A tryptophan, one residue from the end of its chain, sits in a helix beside a patch of strands and loops lined with hydrophobic side chains and glutamates. That patch is the binding site here, and it belongs to the putative nuclease of a putative toxin-antitoxin system from Halorubraceae.

The target's sequence: MSGREWTFLLDENMEPQVESFLASEGYDAEHVQDALSKGARDKPDVLPYARETDRIVITSDVQDFAGLDPSEHPGLMLLYEQRVSAYEVANAVLDIVEAYGDRGPFVAEPLDEWM

The binder is a nanobody, which starts as: EVQLQASGGGLVQAGGSLRLSCAASGRIGPGWTNAWFRQAPGKEREFVTAINALFDRTSYTDSVKGRFTISRDNAKNTVYLEMNSLKPEDTAVYYCATVPGALLNYMGQPEKYKYWGQGTQVTVSS

Folding the sequences together gives this model.
């Protein structure tokens, strides 16, 4: 198989437009609420779904995620300040991707420091 | 922009202690990673230790574990390296570095750091 791709899962607290911006740049991004528009009765639980799909979680729910052991998640991008635009969030994600090069053993980044 | 100034080096006998300081001019955000590297004559620059307070992560190279301690004083905008039980093989120029990212699992890669101090010489005599 090819190297591990940069793939993303936005949780319920993130603006859906972040997903749209990342997709417009060619990245595989999914919002947890996408399941509802595909006919599912409930959105998936973020962390189990992220692990199953190997997607980096993008979330502003820092209290629930920032303390996780790295073995518990496939990667985190955390937004501490919520008064930023979806465009600014997406650009921070892209800047992280560029700085890292390949996904490798990506663990976590605070999106706020990349804005 | 951030400028870093490392200080506190000097000559010390084996078994002794030193404290290095890395003072920053400019803003160091809460999610930034701060690190110490060292370079002995004729050797490549090597990772010593790093700290990211936001993720409560410290990392030390094996040869300094238990002897060196990294810390950050936010009020003084300064990062410290406490070096105890010093050995002649600790002799090197010590460089502090910082970067806006967390870089977990990548803290030991010097090319990931954006800002560097000029270094301070530590010499440990037998």
């Amino acid at each position: 198989m090819s190297g591990r791709e940069w793939t993303f899962l936005l949780d319920e607290n993130m603006e859906p437009q972040v997903e749209s911006f990342l997709a417009s740049e060619g990245y595989d991004a999914e919002h947890v609420q996408d399941a509802l528009s595909k006919g599912a009765r409930d959105k998936p639980d973020v962390l189990p779904y992220a692990r199953e799909t190997d997607r980096i979680v993008i979330t502003s729910d820092v209290q629930d995620f920032a303390g996780l052991d790295p073995s518990e998640h496939p990667g985190l991008m955390l937004l501490y300040e919520q008064r930023v635009s979806a465009y600014e969030v997406a650009n921070a994600v892209l800047d992280i991707v560029e700085a890292y090069g390949d996904r490798g053993p990506f663990v976590a980044e605070p999106l706020d420091e990349w804005m | 922009e951030v400028q870093l100034q490392a200080s506190g080096g000097g000559l010390v006998q084996a078994g002794g202690s030193l404290r290095l300081s890395c003072a920053a001019s400019g803003r160091i955000g809460p999610g930034w990673t701060n690190a110490w590297f060292r370079q002995a004559p004729g050797k490549e620059r090597e990772f010593v230790t790093a700290i990211n307070a936001l993720f409560d992560r410290t990392s030390y190279t094996d040869s300094v574990k238990g002897r060196f301690t990294i810390s950050r004083d936010n009020a003084k905008n300064t990062v410290y390296l406490e070096m105890n039980s010093l050995k002649p093989e600790d002799t090197a120029v010590y460089y502090c570095a910082t970067v806006p990212g967390a870089l977990l699992n990548y803290m030991g890669q010097p090319e990931k750091y954006k800002y560097w101090g000029q270094g301070t010489q530590v010499t440990v005599s037998s």

All structures and binding effects described here are computed, and none has been checked by experiment. Residues are numbered sequentially along each chain, without an antibody numbering scheme.

In the starting model, the nanobody's CDR1 loop gathers around target Glu113, CDR2 lies against target Leu78, Tyr80 and Pro110, and CDR3 reaches target Tyr100, Pro105, Val107 and Glu109. Each mutant is built from, and compared with, the best design so far, called the working design.

## Tyrosines in CDR3

What happens with Leu103→Tyr and Leu104→Tyr together? Binder Leu103 rests on target Tyr100 and makes a backbone hydrogen bond to Glu109, while Leu104 sits against target Val107.

The modelled interface deteriorates. The nanobody binds in a different orientation, with Tyr103 against target Pro105 and Tyr104 just grazing target Pro70. The larger, more polar pair may not fit the original arrangement.

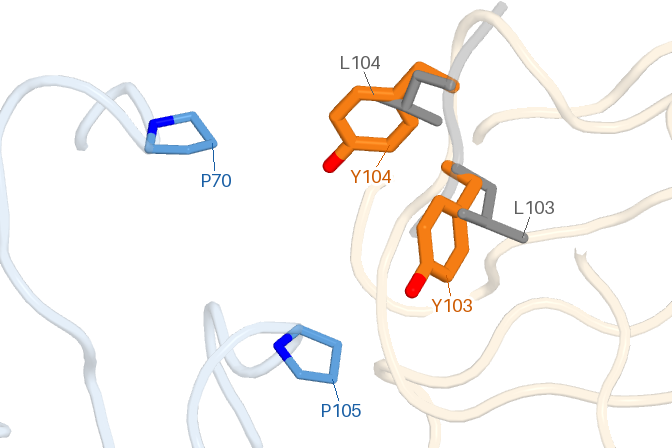
Leu103→Tyr and Leu104→Tyr near target Pro70 and Pro105, with the old binder laid onto the new pose, old side chains gray, new ones orange and target residues blue. Only one of the repeated predictions is pictured each time, with dashes for its possible hydrogen bonds; the text counts only contacts that most of the models share.

## Serines in CDR1

Binder Gly29 and Pro30 only brush target Glu113. How do Gly29→Ser and Pro30→Ser fare?

This pair makes the modelled interface deteriorate. In a changed pose, Ser29 hydrogen bonds to target Glu109 and touches Trp114, and Ser30 hydrogen bonds to target Glu113. Those contacts don't explain the decline, though replacing glycine and proline could reshape the loop.

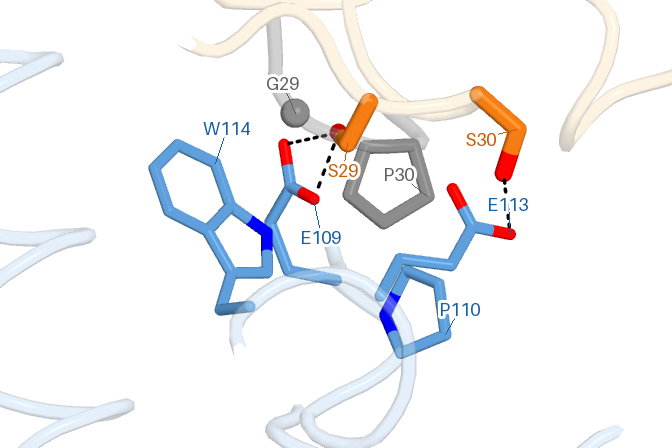
Gly29→Ser and Pro30→Ser near target Glu109, Glu113 and Trp114, with the old binder laid onto the new pose.

## Aromatics at 103 and 106

What about Leu103→Phe with Tyr106→Trp? Both original CDR3 residues lean on target Tyr100, and Tyr106 also meets target Pro105.

The modelled interface improves greatly, and this mutant becomes the working design. Phe103 keeps the contact with target Tyr100 and the backbone bond to Glu109, and it also reaches target Trp114. Trp106 has the same partners as the tyrosine it replaces. Extra aromatic packing is a plausible reason, but this mutant alone cannot divide the credit.

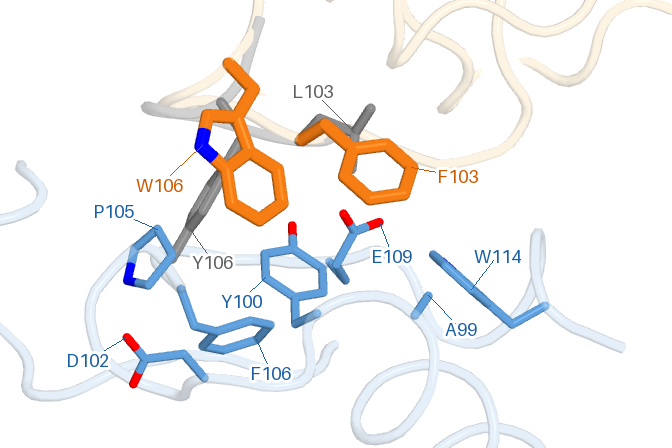
Leu103→Phe and Tyr106→Trp among target residues including Tyr100, Pro105, Glu109 and Trp114.

## Serine at 31, tyrosine at 104

Binder Gly31 makes a backbone hydrogen bond to target Glu113, and Leu104 lies on target Val107. What follows from Gly31→Ser plus Leu104→Tyr?

The modelled interface deteriorates sharply, and the nanobody can no longer be placed with confidence. Both mutations add bulk at contact points, so crowding is possible, but there are no reliable contacts to show it.

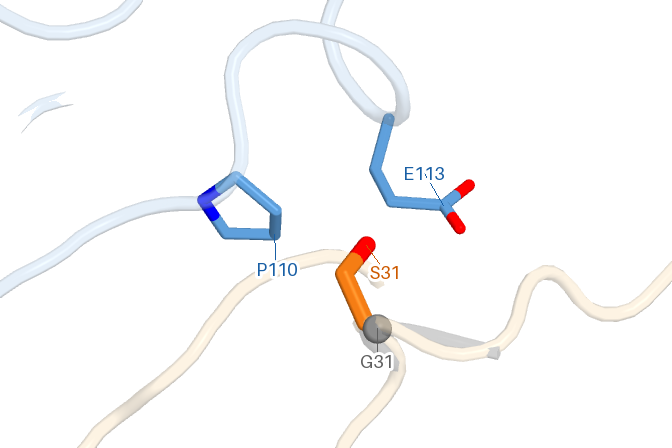
Gly31→Ser near target Pro110 and Glu113, with the mutant laid onto the working design's pose.

## Leucine at 103

What does Phe103→Leu do when binder Trp106 stays in place? The phenylalanine touches target Tyr100 and Trp114, with a backbone bond to Glu109.

The result is a large deterioration of the modelled interface. Leu103 still meets target Tyr100 and has backbone bonds to it and to Glu109, and binder Lys112 gains a hydrogen bond to the backbone of target Ala99. The contact with target Trp114, however, is gone. This single mutation shows that Phe103 matters in its own right, probably because its ring reaches that tryptophan.

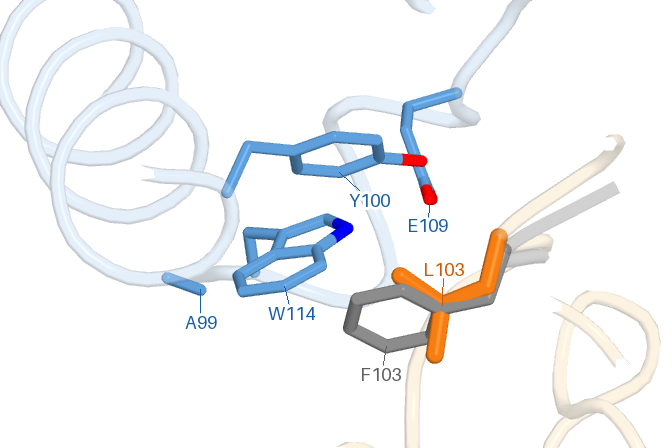
Phe103→Leu beside target Ala99, Tyr100, Glu109 and Trp114.

## Valine at 104

Binder Leu104 makes a hydrophobic contact with target Val107. How does the shorter side chain of Leu104→Val compare?

The modelled interface deteriorates markedly. Val104 still touches target Val107, but the nanobody shifts. Valine branches closer to the backbone and has less reach, so the loop may have to move to keep that contact.

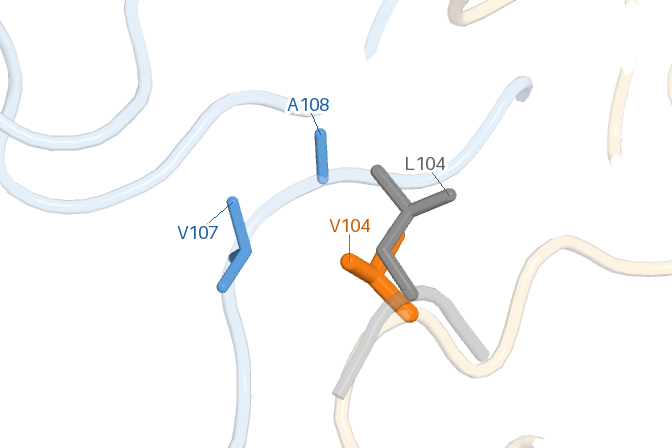
Leu104→Val next to target Val107 and Ala108.

## Alanine at 29

What is the effect of Gly29→Ala, which adds a methyl group where CDR1 skims target Glu113?

Here the modelled interface deteriorates. Ala29 makes only glancing contact with target Tyr80 and Glu113. Binder Phe55 picks up target Ala66 and binder Ala102 settles against target Glu109, but binder Gly31 loses its backbone bond to Glu113. Even a small side chain seems to disturb how this loop sits.

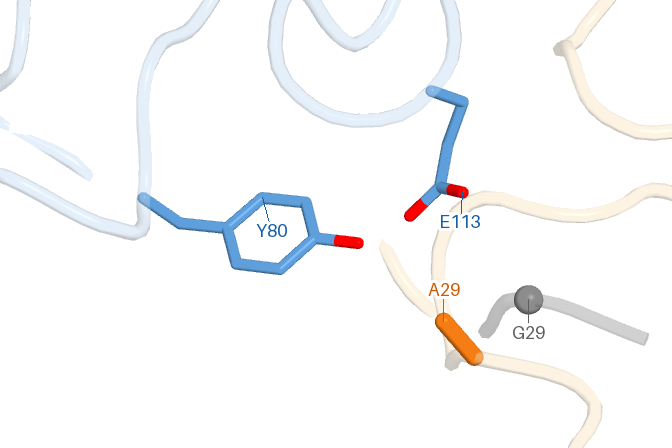
Gly29→Ala near target Tyr80 and Glu113.

## Arginine at 32, methionine at 105

Binder Trp32 lies against target Glu113 and hydrogen bonds to it, while binder Asn105 hydrogen bonds to the backbone of target Pro105. Where do Trp32→Arg and Asn105→Met lead?

They lead to a severe deterioration of the modelled interface, with no dependable binding position. Arginine could pair with a glutamate in principle, but it may be a poor substitute for tryptophan's broad, rigid ring. The methionine could also be responsible.

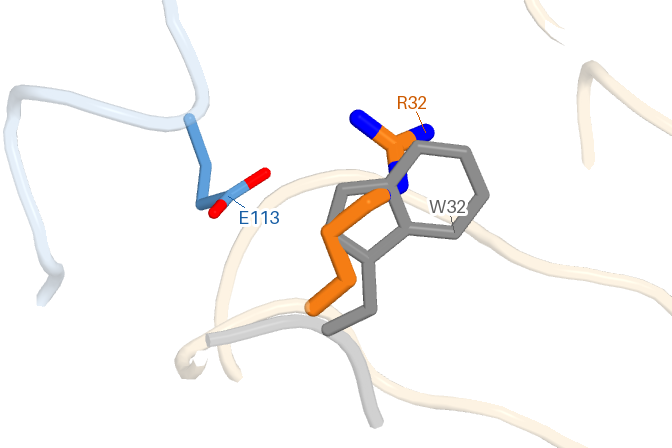
Trp32→Arg with target Glu113.

## Glutamate at 103

How does the site respond to Phe103→Glu, which puts a negative charge in place of the ring touching target Tyr100 and Trp114?

The modelled interface deteriorates steeply. Glu103 finds no consistent partner and the pose shifts. Binder Gly31 loses its bond to target Glu113, Leu54 leaves target Pro110, and Trp106 leaves target Tyr100. A carboxylate is probably ill suited to an aromatic surface with the target's own Glu109 close by.

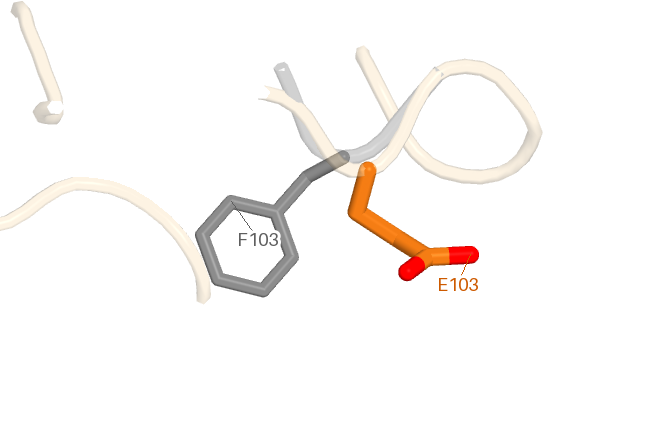
Phe103→Glu, with the old binder laid onto the new pose and no target residue near enough to draw.

## Glycine at 99, leucine at 103

Binder Val99 has no consistent contact with the target, whereas Phe103 meets target Tyr100, Glu109 and Trp114. What comes of combining Val99→Gly and Phe103→Leu?

The modelled interface deteriorates greatly, leaving the nanobody's placement uncertain. Phe103→Leu is already costly alone, so the glycine's share is unclear, although it might loosen the base of CDR3.

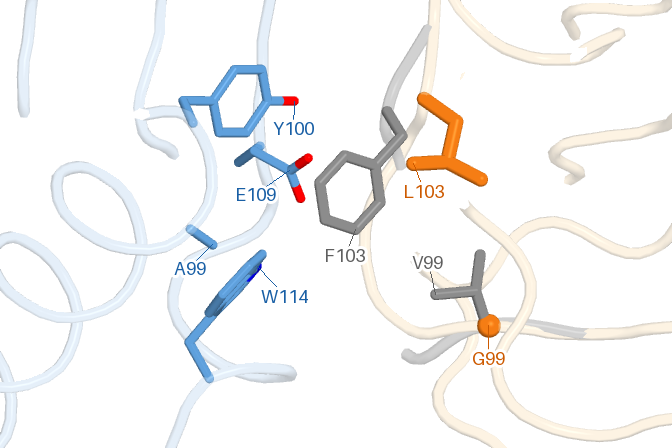
Val99→Gly and Phe103→Leu with target Tyr100, Glu109 and Trp114, the mutant laid onto the working design's pose.

## Proline at 105

What happens with Asn105→Pro? The binder's asparagine hydrogen bonds to the backbone of target Pro105, which happens to share its number.

The modelled interface improves, and the mutation joins Phe103 and Trp106 in the working design. The new proline gives up the hydrogen bond and nestles against target Tyr100 and Pro105. Other loops gain contacts too: binder Pro30 with target Tyr80, Leu54 with target Leu78, and Phe55 with target Ala66. Proline's nonpolar ring likely suits the rings it faces, and its restricted backbone may help seat the whole nanobody.

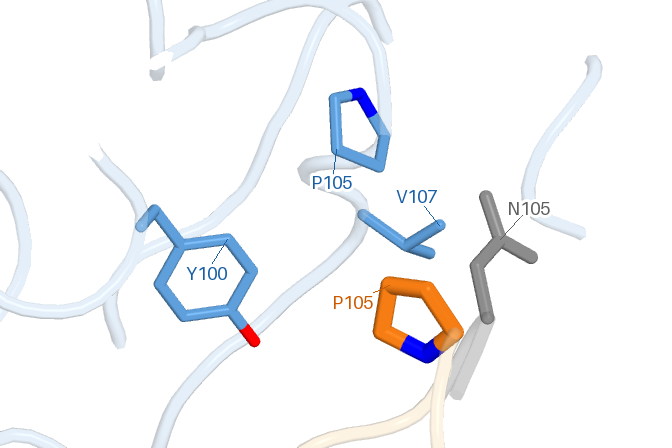
Binder Asn105→Pro beside target Tyr100, Pro105 and Val107.

## Alanine at 54

In CDR2, Leu54 now touches target Leu78, Tyr80 and Pro110. What does Leu54→Ala change?

With the smaller residue, the modelled interface deteriorates. Ala54 stays against target Tyr80 and adds a backbone hydrogen bond to it, but no longer reaches Leu78 or Pro110. Binder Pro30 comes away from target Tyr80, and Phe55 from target Ala66 and Leu76. Leucine's bulk appears to fill this hydrophobic patch and support nearby contacts.

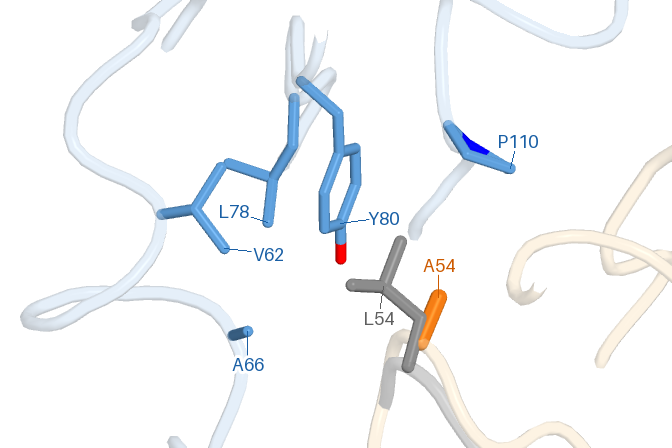
Leu54→Ala among target Val62, Ala66, Leu78, Tyr80 and Pro110.

## Lysine at 29

How does Gly29→Lys fare, placing a positive charge where the binder's glycine lightly touches target Tyr80 and Glu113?

The modelled interface deteriorates substantially. Lys29 lies against target Glu113 without forming a salt bridge. Meanwhile binder Pro30 loses target Tyr80, Leu54 loses target Leu78, and Phe55 loses target Leu76. Together with the serine and alanine mutants, this suggests that the loop depends on glycine's small size or backbone freedom.

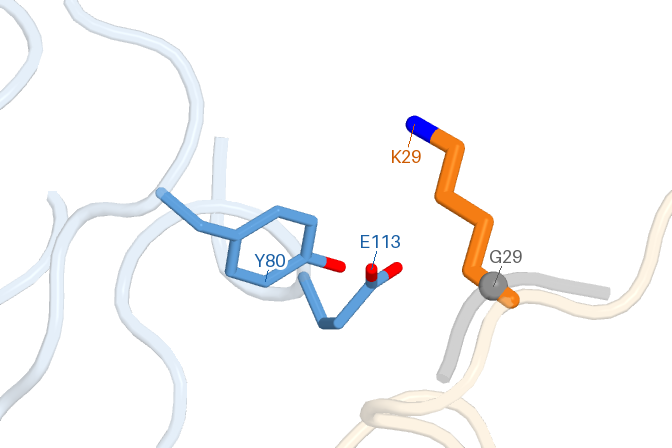
Gly29→Lys near target Tyr80 and Glu113.

## Tyrosine at 104

Binder Leu104 currently rests on target Val107 and Ala108. What does Leu104→Tyr do by itself?

On its own, it makes the modelled interface deteriorate. Tyr104 keeps target Val107 and extends to Pro70, but gives up Ala108. Since the smaller valine also does worse, leucine's size and shape seem the closer match to this strand.

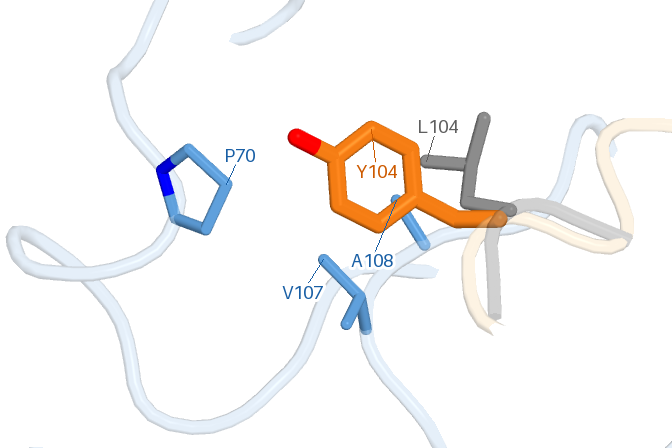
Leu104→Tyr with target Pro70, Val107 and Ala108.

## Aspartates in CDR3

What results from Gly101→Asp with Phe103→Asp? Binder Gly101 grazes target Glu109, Pro110, Glu113 and Trp114. In the present working design, Phe103 lies on target Trp114 and keeps its backbone bond to Glu109.

A large deterioration of the modelled interface follows. The nanobody adopts another pose, with Asp101 against target Pro105 and Asp103 against target Pro70. Repulsion from the target's glutamates and loss of the aromatic ring could both contribute.

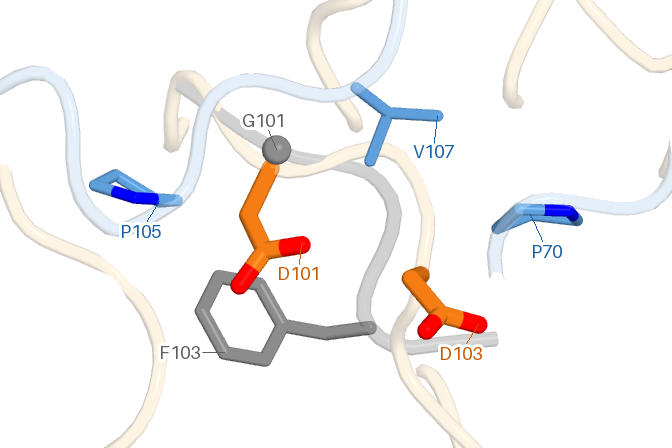
Gly101→Asp and Phe103→Asp near target Pro70, Pro105 and Val107, with the old binder laid onto the new pose.

## Phenylalanine at 54, glycine at 105

Binder Leu54 contacts target Leu78, Tyr80 and Pro110, and binder Pro105 contacts target Tyr100 and Pro105. How do Leu54→Phe and Pro105→Gly work out together?

The modelled interface deteriorates. Phe54 keeps the leucine's partners and adds target Val62, but Gly105 hardly reaches target Pro105, and binder Phe55 loses target Leu76. Removing the proline's packing and rigidity is a plausible cause, though the phenylalanine's effect cannot be separated from it.

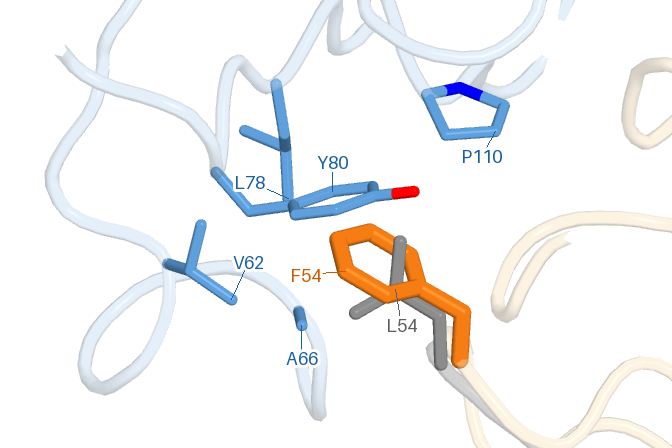
Leu54→Phe among target Val62, Ala66, Leu78, Tyr80 and Pro110.

## Phenylalanine at 31

What about Gly31→Phe, where the binder's glycine now makes only faint contact with target Tyr80, Pro110 and Glu113?

The modelled interface deteriorates sharply. Phe31 presses against those same residues and makes a backbone bond to Glu113. However, binder Pro30 and Leu54 both lose target Tyr80, and Phe55 loses target Leu76. The ring seems to gain its contacts by displacing its neighbours.

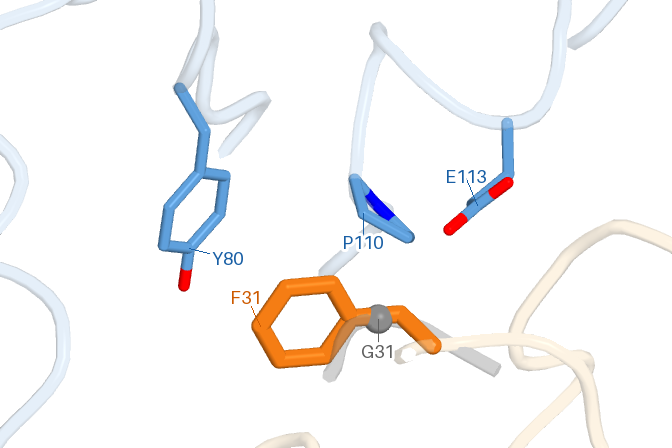
Gly31→Phe beside target Tyr80, Pro110 and Glu113.

## Lysine at 101

Binder Gly101 sits just within reach of target Glu109, Pro110, Glu113 and Trp114. What does Gly101→Lys do among these residues?

It causes a severe deterioration of the modelled interface, and no reliable pose emerges. The charge would complement the glutamates, but there may be no room for a side chain, an inference that also fits the aspartate mutant.

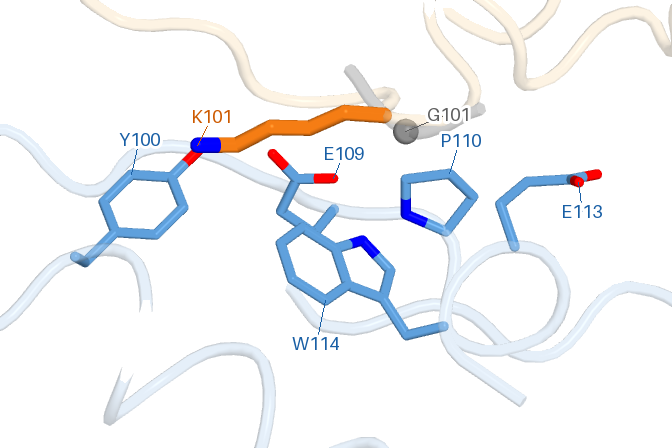
Gly101→Lys near target Glu109, Pro110, Glu113 and Trp114, with the mutant laid onto the working design's pose.

## What this target wants

The best design overall carries Leu103→Phe, Asn105→Pro and Tyr106→Trp. Its modelled interface is greatly improved over the start and is predicted with confidence.

Its sequence: EVQLQASGGGLVQAGGSLRLSCAASGRIGPGWTNAWFRQAPGKEREFVTAINALFDRTSYTDSVKGRFTISRDNAKNTVYLEMNSLKPEDTAVYYCATVPGAFLPWMGQPEKYKYWGQGTQVTVSS

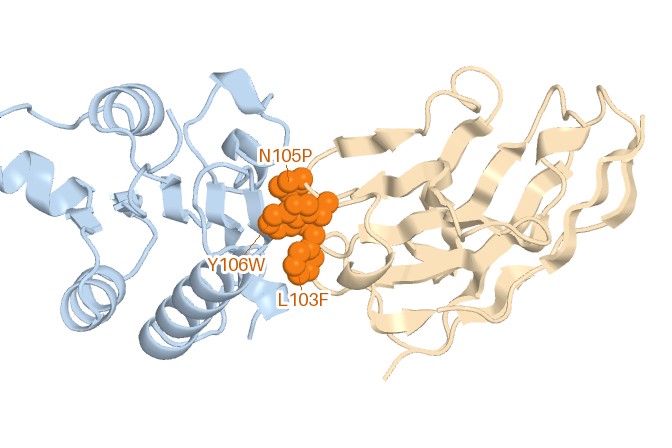
The whole final complex, with the target pale blue, the binder pale orange and the side chains that differ from the start as orange spheres.

The predictions favor a hydrophobic, ring-rich CDR3. The clearest preference is for phenylalanine at binder position 103, against target Trp114, while Ala102 and Phe103 make backbone bonds to target Glu109. Leucine suits position 104, over target Val107 and Ala108, and proline suits 105, against target Tyr100 and Pro105. Binder Trp106 shares that surface, though its advantage over tyrosine is not established separately.

In CDR2, the models favor hydrophobic bulk, with Leu54 and Phe55 covering the patch around target Leu78 and Pro110. In CDR1, Pro30 meets target Tyr80 and Trp32 holds target Glu113. The case for Pro30, Trp32 and Phe55 rests mainly on their contacts, since none is mutated alone.

The predictions also favor keeping glycine at binder positions 29, 31 and 101, and avoiding acidic residues at 103, valine or tyrosine at 104, and alanine at 54. None of the mutants that add a positive charge near the target's glutamates improves the modelled interface. Several mutants gain a hydrogen bond or a new contact and still do worse, so any local gain has to be weighed against what the neighbouring loops lose.